The target is a ferredoxin from Bacillota.

Target sequence: MVETIQNCEAVCEHMTTHLKHRYDIHYRVRQLQFLRDCADICGLTAKFIARNSCFAKQAATLCAYICEVCGAECARFPDAESQSCAQICMHCARECRAFVIM

Starting nanobody, numbered sequentially along its chain: QVQLQESGGGTVQPGGSLKLSCSAAPEDISRFFAMGWFRQAPGQEREFVAGILLKDGFTYYADSVKGRFTISRDNAMNAVYLQMNSVKAEDTAVYYCAAGRRPGAPFSEEYYQYWGQGTQVTVSS

Folding the sequences together gives this model.
């Protein structure tokens, strides 16, 4: 689970760099904003889970929501990178929701 | 000195099926973070086809193959497979297996440190 969340962080960070080199970046502003937020919340959530924080479930709830929103935005774009990122974000969201109900 | 060896390529009719294999040696595939399949048609850049995250078995696919191709692994055989169903002429390409050790973006070919030599798949009527 923590590794899944950490990988989603890494994927979202990669995507922020990838998108800034695209010719159509001006159509991707919302995608970029969500990717940054998704990477940040994934990193924080992984830390809280690892340290057994009493706030880990609250962070994971927000992480699931942000990963779903980011995944949905990525899925709007036809490029292979955005479509693969969307799948990985949705996987992370499912893992976060599973953690919340434990 | 990890070596990846693809097999199972060949000629298949449109709508048919083919199963590709990628064996790894000497290292156990459980030591990789991700493995994936890429393909390259003549005159085109290599493109991502399917990936697997080896820690939890999560699989994901390029849109062009979703619902038709399935990536899987067999730890006992130390191999990853690509089951290709409902093949189309556009699937004609050399298929490459790849493996990477660290977290990152495994849909990008720059992520991977180890590559196979490739196996030809030809879809013809």
């Amino acid at each position: 689970m923590v590794e899944t969340i950490q990988n989603c962080e890494a994927v979202c960070e990669h995507m922020t760099t990838h998108l800034k080199h695209r010719y159509d970046i001006h159509y991707r502003v919302r995608q970029l904003q969500f990717l940054r937020d998704c990477a940040d919340i994934c990193g924080l959530t992984a830390k809280f889970i690892a340290r057994n924080s009493c706030f880990a479930k609250q962070a994971a709830t927000l992480c699931a929501y942000i990963c779903e929103v980011c995944g949905a935005e990525c899925a709007r774009f036809p490029d292979a990178e955005s479509q693969s990122c969307a799948q990985i974000c949705m996987h992370c969201a499912r893992e976060c929701r599973a953690f919340v109900i434990m | 000195q990890v070596q990846l060896q693809e097999s199972g390529g060949g000629t298949v009719q449109p709508g048919g099926s083919l199963k590709l294999s990628c064996s790894a040696a000497p290292e156990d595939i459980s030591r990789f973070f991700a493995m994936g399949w890429f393909r390259q048609a003549p005159g085109q850049e290599r493109e991502f086809v399917a990936g697997i995250l080896l820690k939890d078995g999560f699989t994901y696919y390029a849109d062009s193959v979703k619902g038709r191709f399935t990536i899987s692994r067999d730890n006992a055989m130390n191999a990853v497979y690509l089951q290709m169903n409902s093949v189309k002429a556009e699937d004609t390409a050399v298929y490459y297996c790849a493996a990477g050790r660290r977290p990152g973006a495994p849909f990008s070919e720059e992520y991977y440190q180890y590559w196979g030599q490739g196996t030809q798949v030809t879809v013809s009527s």

All structures and outcomes here are computed, with a score for the predicted interface standing in for any laboratory measurement.

The first candidate is F58R, in the binder's CDR2 loop, where Phe58 rests against the target's Gln87, Ile88 and His91. The modelled interaction gets much weaker. The nanobody has no reliable placement, possibly because a flexible, charged arginine cannot cover this patch as a flat ring does.

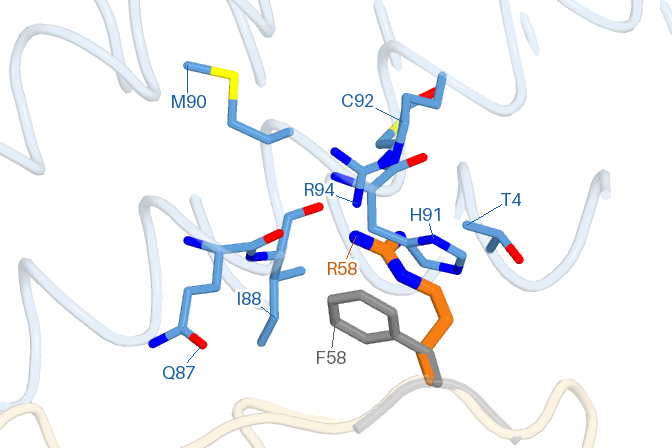
F58R overlaid on the earlier pose, with the old side chain gray, the new one orange, and target residues including Gln87, Ile88 and His91 blue. Here and below, any dashes link polar atoms that lie close in one sampled model; some don't hold up in repeat predictions, and the text doesn't count them.

In CDR3, F107R replaces a phenylalanine that touches the target's Val11, His14, Met15, Glu81, Ser84 and Ile88. Computed binding drops sharply. No dependable complex emerges, and a long, charged side chain may be a poor fit for this partly nonpolar surface.

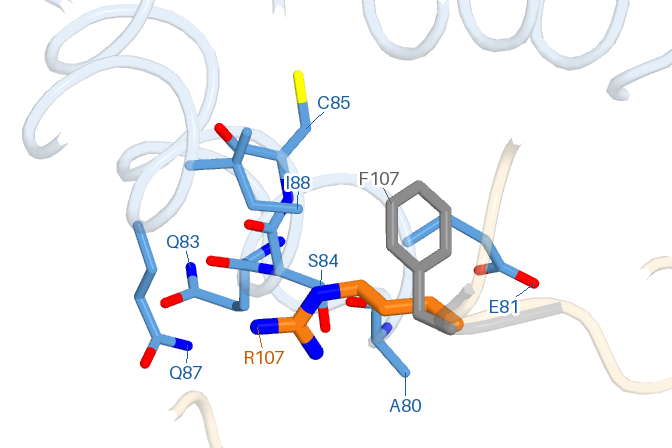
F107R overlaid on the earlier pose, near target Glu81, Ser84 and Ile88.

G104L changes a CDR3 glycine whose backbone hydrogen-bonds to the target's Asn7. This is predicted to impair binding severely. The new contacts are uncertain, but leucine could crowd the interface or restrict a bend that glycine allows.

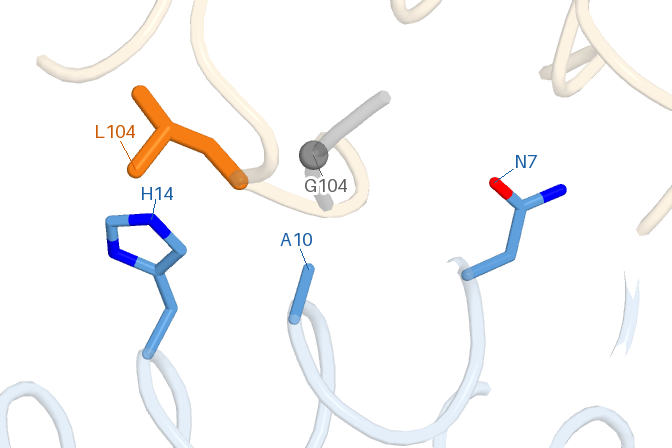
G104L with target Asn7, Ala10 and His14.

P103Q/F107L alters binder Pro103, which grazes the target's Asn7, along with Phe107 on the patch around target Val11 and Ile88. The pair is far inferior by the score. Its docking is unresolved, and either a looser loop or the missing ring might be responsible.

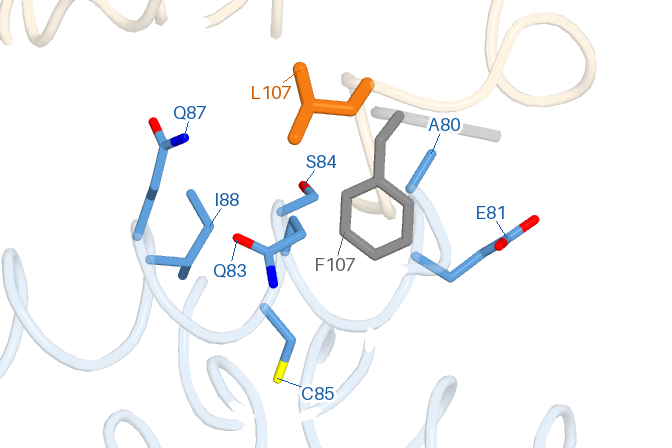
F107L with target Glu81, Ser84 and Ile88.

F107K puts lysine in place of that same ring, whose target neighbours include Glu81. The modelled interaction weakens greatly. With no convincing placement, there is no sign that a nearby acid makes a positive charge welcome here.

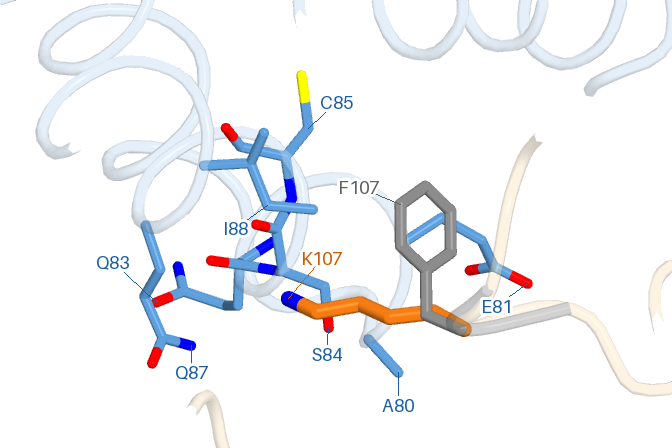
F107K overlaid on the earlier pose, near target Glu81, Ser84 and Ile88.

F107S trades the ring, and its reach from target Val11 to Ile88, for a small hydroxyl-bearing side chain. Computed binding goes up substantially, and this becomes the working design. Ser107 sits against the target's Ala80 and hydrogen-bonds to its backbone and to Ser84.

The nanobody also shifts. Its Phe33 now meets target Val11 and its Leu53 meets Asn7 and Ile88, while its Tyr60 leaves Ile88 and its Gly104 loses the bond to Asn7. A small, neutral side chain probably lets it settle into a better fit.

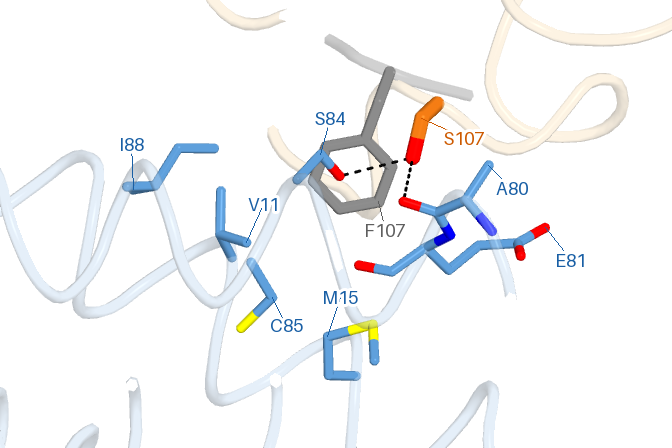
F107S with target Val11, Ala80, Ser84 and Ile88.

Next comes Y60N/S108R. In CDR2, Tyr60 lies against the target's Ser84 and Gln87, while CDR3's Ser108 touches target Glu81. The candidate is predicted to bind much less well than the working design. Its orientation is uncertain, and lost aromatic surface or added bulk at binder position 108 could explain the decline.

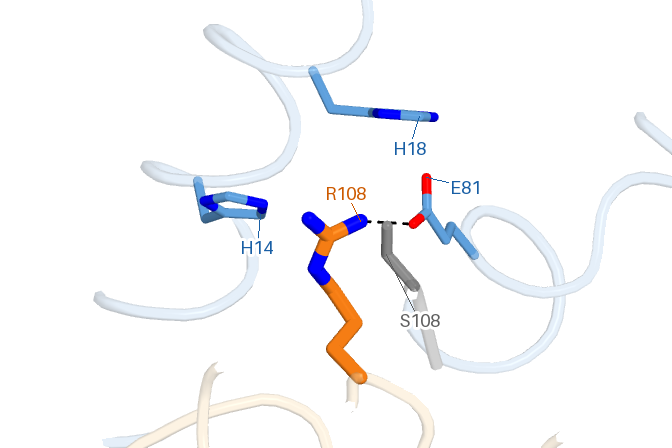
S108R with target His14, His18 and Glu81.

F58L/G104P replaces the ring over target Gln87, Ile88 and His91, plus a glycine that now only brushes target Val11 and His14. Computed binding falls steeply. No trustworthy arrangement appears. Leucine may cover the patch poorly, or proline may distort CDR3.

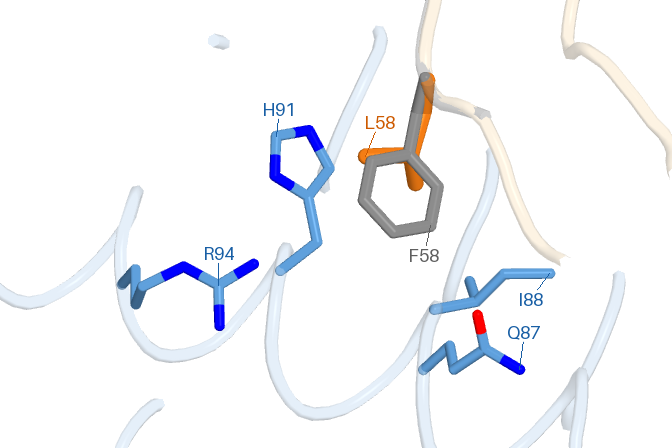
F58L overlaid on the earlier pose, near target Gln87, Ile88 and His91.

F58L/E110R pairs the same ring replacement with a charge reversal at CDR3's Glu110, which lightly touches the target's His18. The result is far inferior by the score, again without a settled placement. The shared F58L is a natural suspect, although neither candidate isolates it.

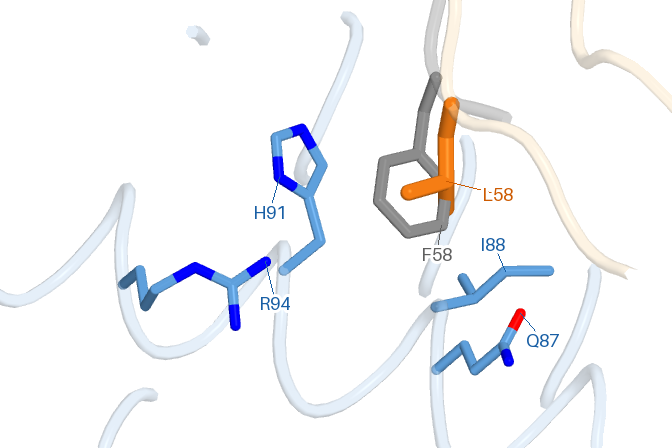
F58L with target Gln87, Ile88, His91 and Arg94.

Y60F/A105T removes the hydroxyl from binder Tyr60, beside target Ser84 and Gln87, and enlarges CDR3's Ala105, which skims target His14 and Met15. The modelled interaction gets stronger, and both replacements enter the working design. Phe60 keeps the tyrosine's contacts. Thr105 hydrogen-bonds to His14 through backbone and side chain, and leans on target Met15 and Glu81. These additions may help, but the gain cannot be assigned to either replacement alone.

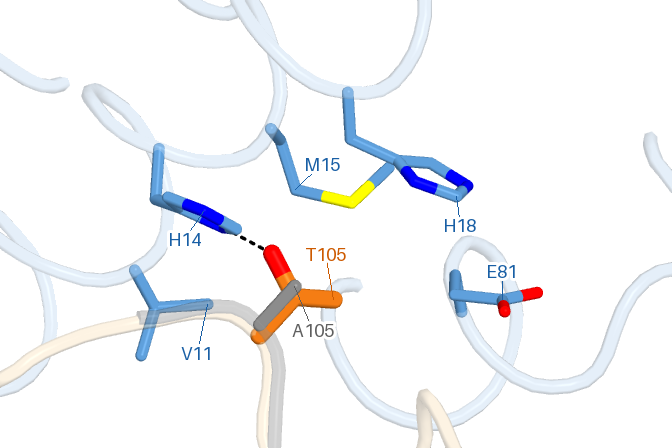
A105T with target His14, Met15 and Glu81.

P106T exchanges a CDR3 proline nestled against the target's Val11 and Ile88. It is predicted to improve binding and is carried forward. Thr106 keeps only the Val11 contact, while binder Phe33 reaches target Ala10 and binder Tyr111 reaches His14. Meanwhile, binder Pro103 leaves Ala10 and Thr105 loses its hydrogen bonds to His14, so those bonds appear dispensable. Removing proline's constraint may let the loop rearrange usefully around threonine.

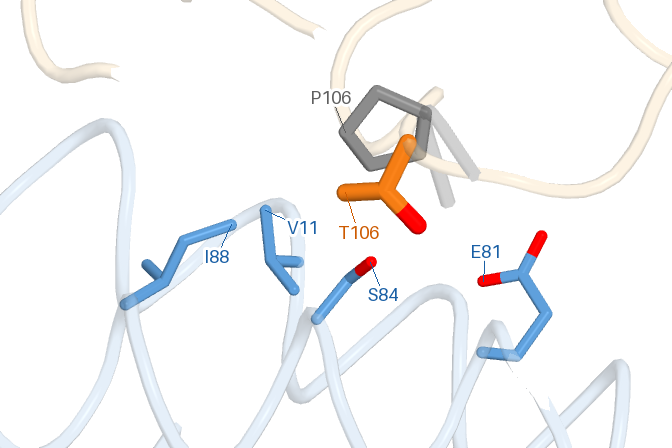
P106T with target Val11, Glu81, Ser84 and Ile88.

T106V swaps the hydroxyl of that threonine, next to target Val11, for a methyl group. Computed binding goes down markedly. Val106 merely grazes target Ile88. The binder's Phe33, Phe60 and Tyr111 lose their contacts with target Ala10, Ile88 and His14 respectively, although its Pro103 regains Ala10 and its Thr105 meets His14 and Met15. Since valine and threonine are similar in shape, the hydroxyl may help organize the loop, but no hydrogen bond from it to the target explains the difference.

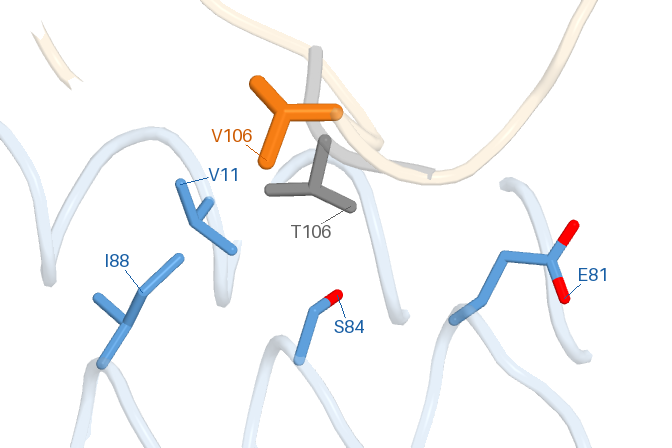
T106V with target Val11, Glu81, Ser84 and Ile88.

S107D introduces an acid where the binder's serine touches target Ala80 and hydrogen-bonds to Ser84. The modelled interaction becomes far weaker. The complex is poorly defined, perhaps because aspartate lacks serine's hydrogen-bond donor and brings negative charge near the target's Glu81.

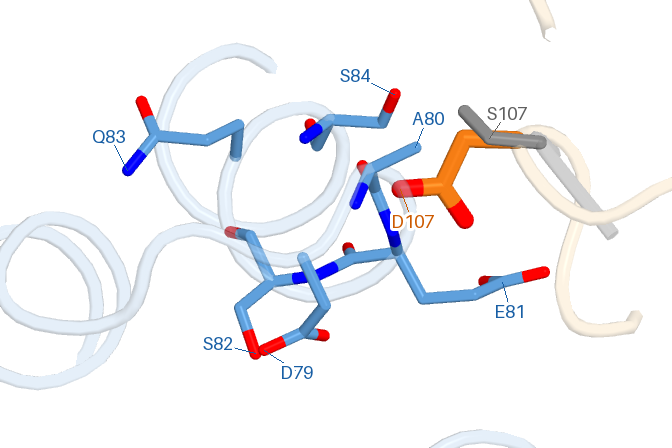
S107D overlaid on the earlier pose, near target Ala80, Glu81 and Ser84.

L53Q/Y111S changes CDR2's Leu53, against target Asn7 and Ile88, and CDR3's Tyr111, against target His14. Together they are predicted to impair binding heavily. The new contacts cannot be read reliably. Both replacements remove nonpolar surface, so either could account for the loss.

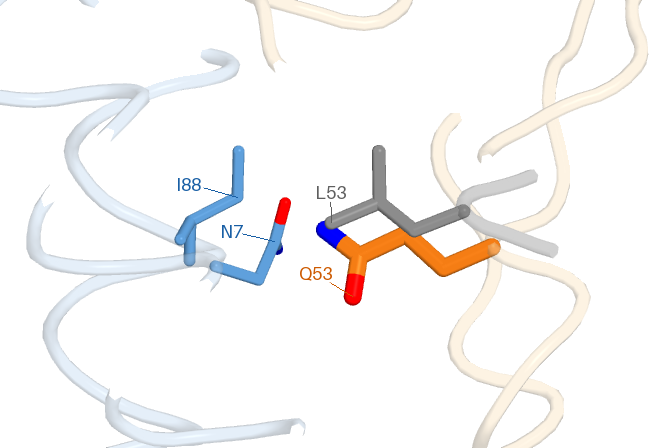
L53Q with target Asn7 and Ile88.

With S108H, a ring replaces the binder serine that now both touches and hydrogen-bonds to target Glu81. By the score, this candidate is greatly inferior. His108 makes only glancing contact with the target's His18 and Glu81, and the hydrogen bond is gone, suggesting that a compact hydroxyl suits this acid better.

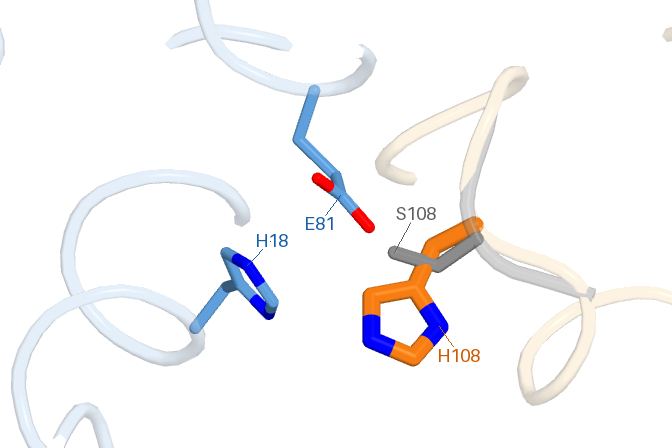
S108H with target His18 and Glu81.

K55S/F60H lies within CDR2, where Lys55 just reaches target Glu3 and Asn7, and Phe60 covers target Ser84, Gln87 and Ile88. Computed binding plunges. No clear docking emerges. A more polar ring may suit Ile88 less well, or removing lysine may cost an attraction to Glu3.

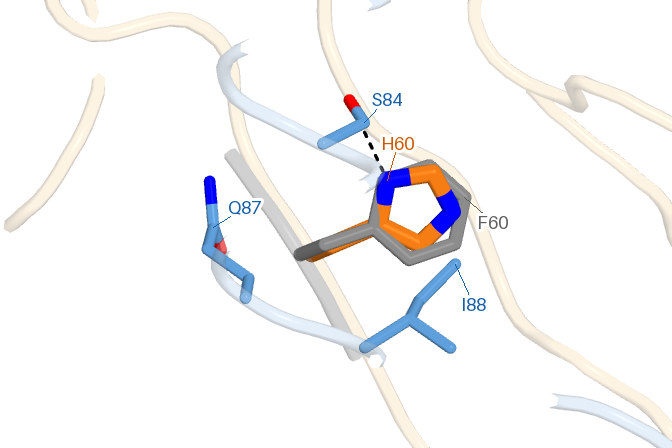
F60H with target Ser84, Gln87 and Ile88.

F58V shortens the binder side chain lying across target Gln87, Ile88 and His91. The modelled interaction gets much weaker. The placement is again doubtful, and since valine is also nonpolar, the ring's size and flat face probably matter.

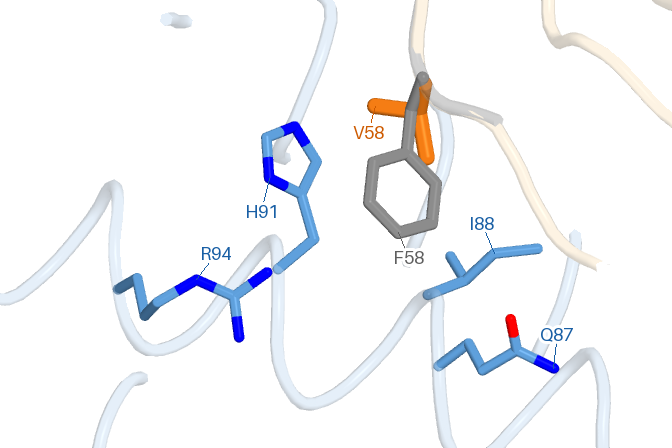
F58V overlaid on the earlier pose, near target Gln87, Ile88 and His91.

The best design overall carries Y60F/A105T/P106T/F107S. It is far superior to the starting nanobody by the score, and its interface is predicted with confidence.

Final sequence: QVQLQESGGGTVQPGGSLKLSCSAAPEDISRFFAMGWFRQAPGQEREFVAGILLKDGFTFYADSVKGRFTISRDNAMNAVYLQMNSVKAEDTAVYYCAAGRRPGTTSSEEYYQYWGQGTQVTVSS

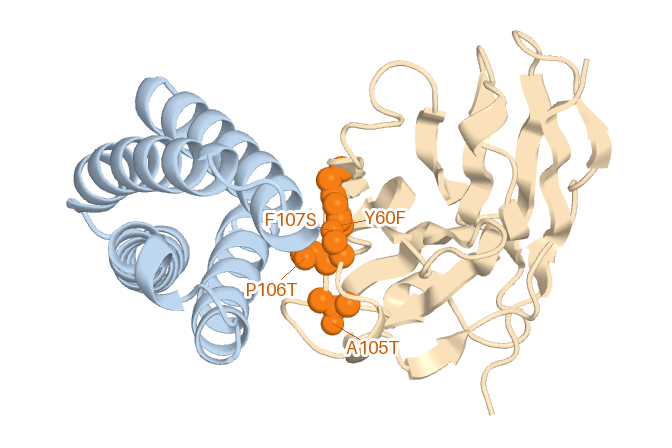
The whole final complex, with the target pale blue, the binder pale orange and the side chains that differ from the start as orange spheres.

Against this ferredoxin's helices, the predictions favor nonpolar packing from CDR2 and small, neutral, polar side chains in CDR3. In CDR2, that means aromatic rings at positions 58 and 60 over target Gln87 and Ile88, and Leu53 against target Asn7 and Ile88, though only position 58 is tested alone. In CDR3, it means Thr106 beside target Val11, Ser107 at target Ala80 and Ser84, and Ser108 hydrogen-bonded to target Glu81, with the ring of Tyr111 nearby on target His14.

Binder residues that are never varied complete the modelled interface. Asp56 hydrogen-bonds to target Thr4, Asn7 and His91, and the backbone of Tyr61 to target Gln87. Phe33 covers target Asn7, Ala10 and Val11, and Phe48 meets target Ala80.

The predictions argue against giving up the ring at binder position 58, placing either charge at 107, or exchanging the hydroxyl side chains for valine at 106 or histidine at 108.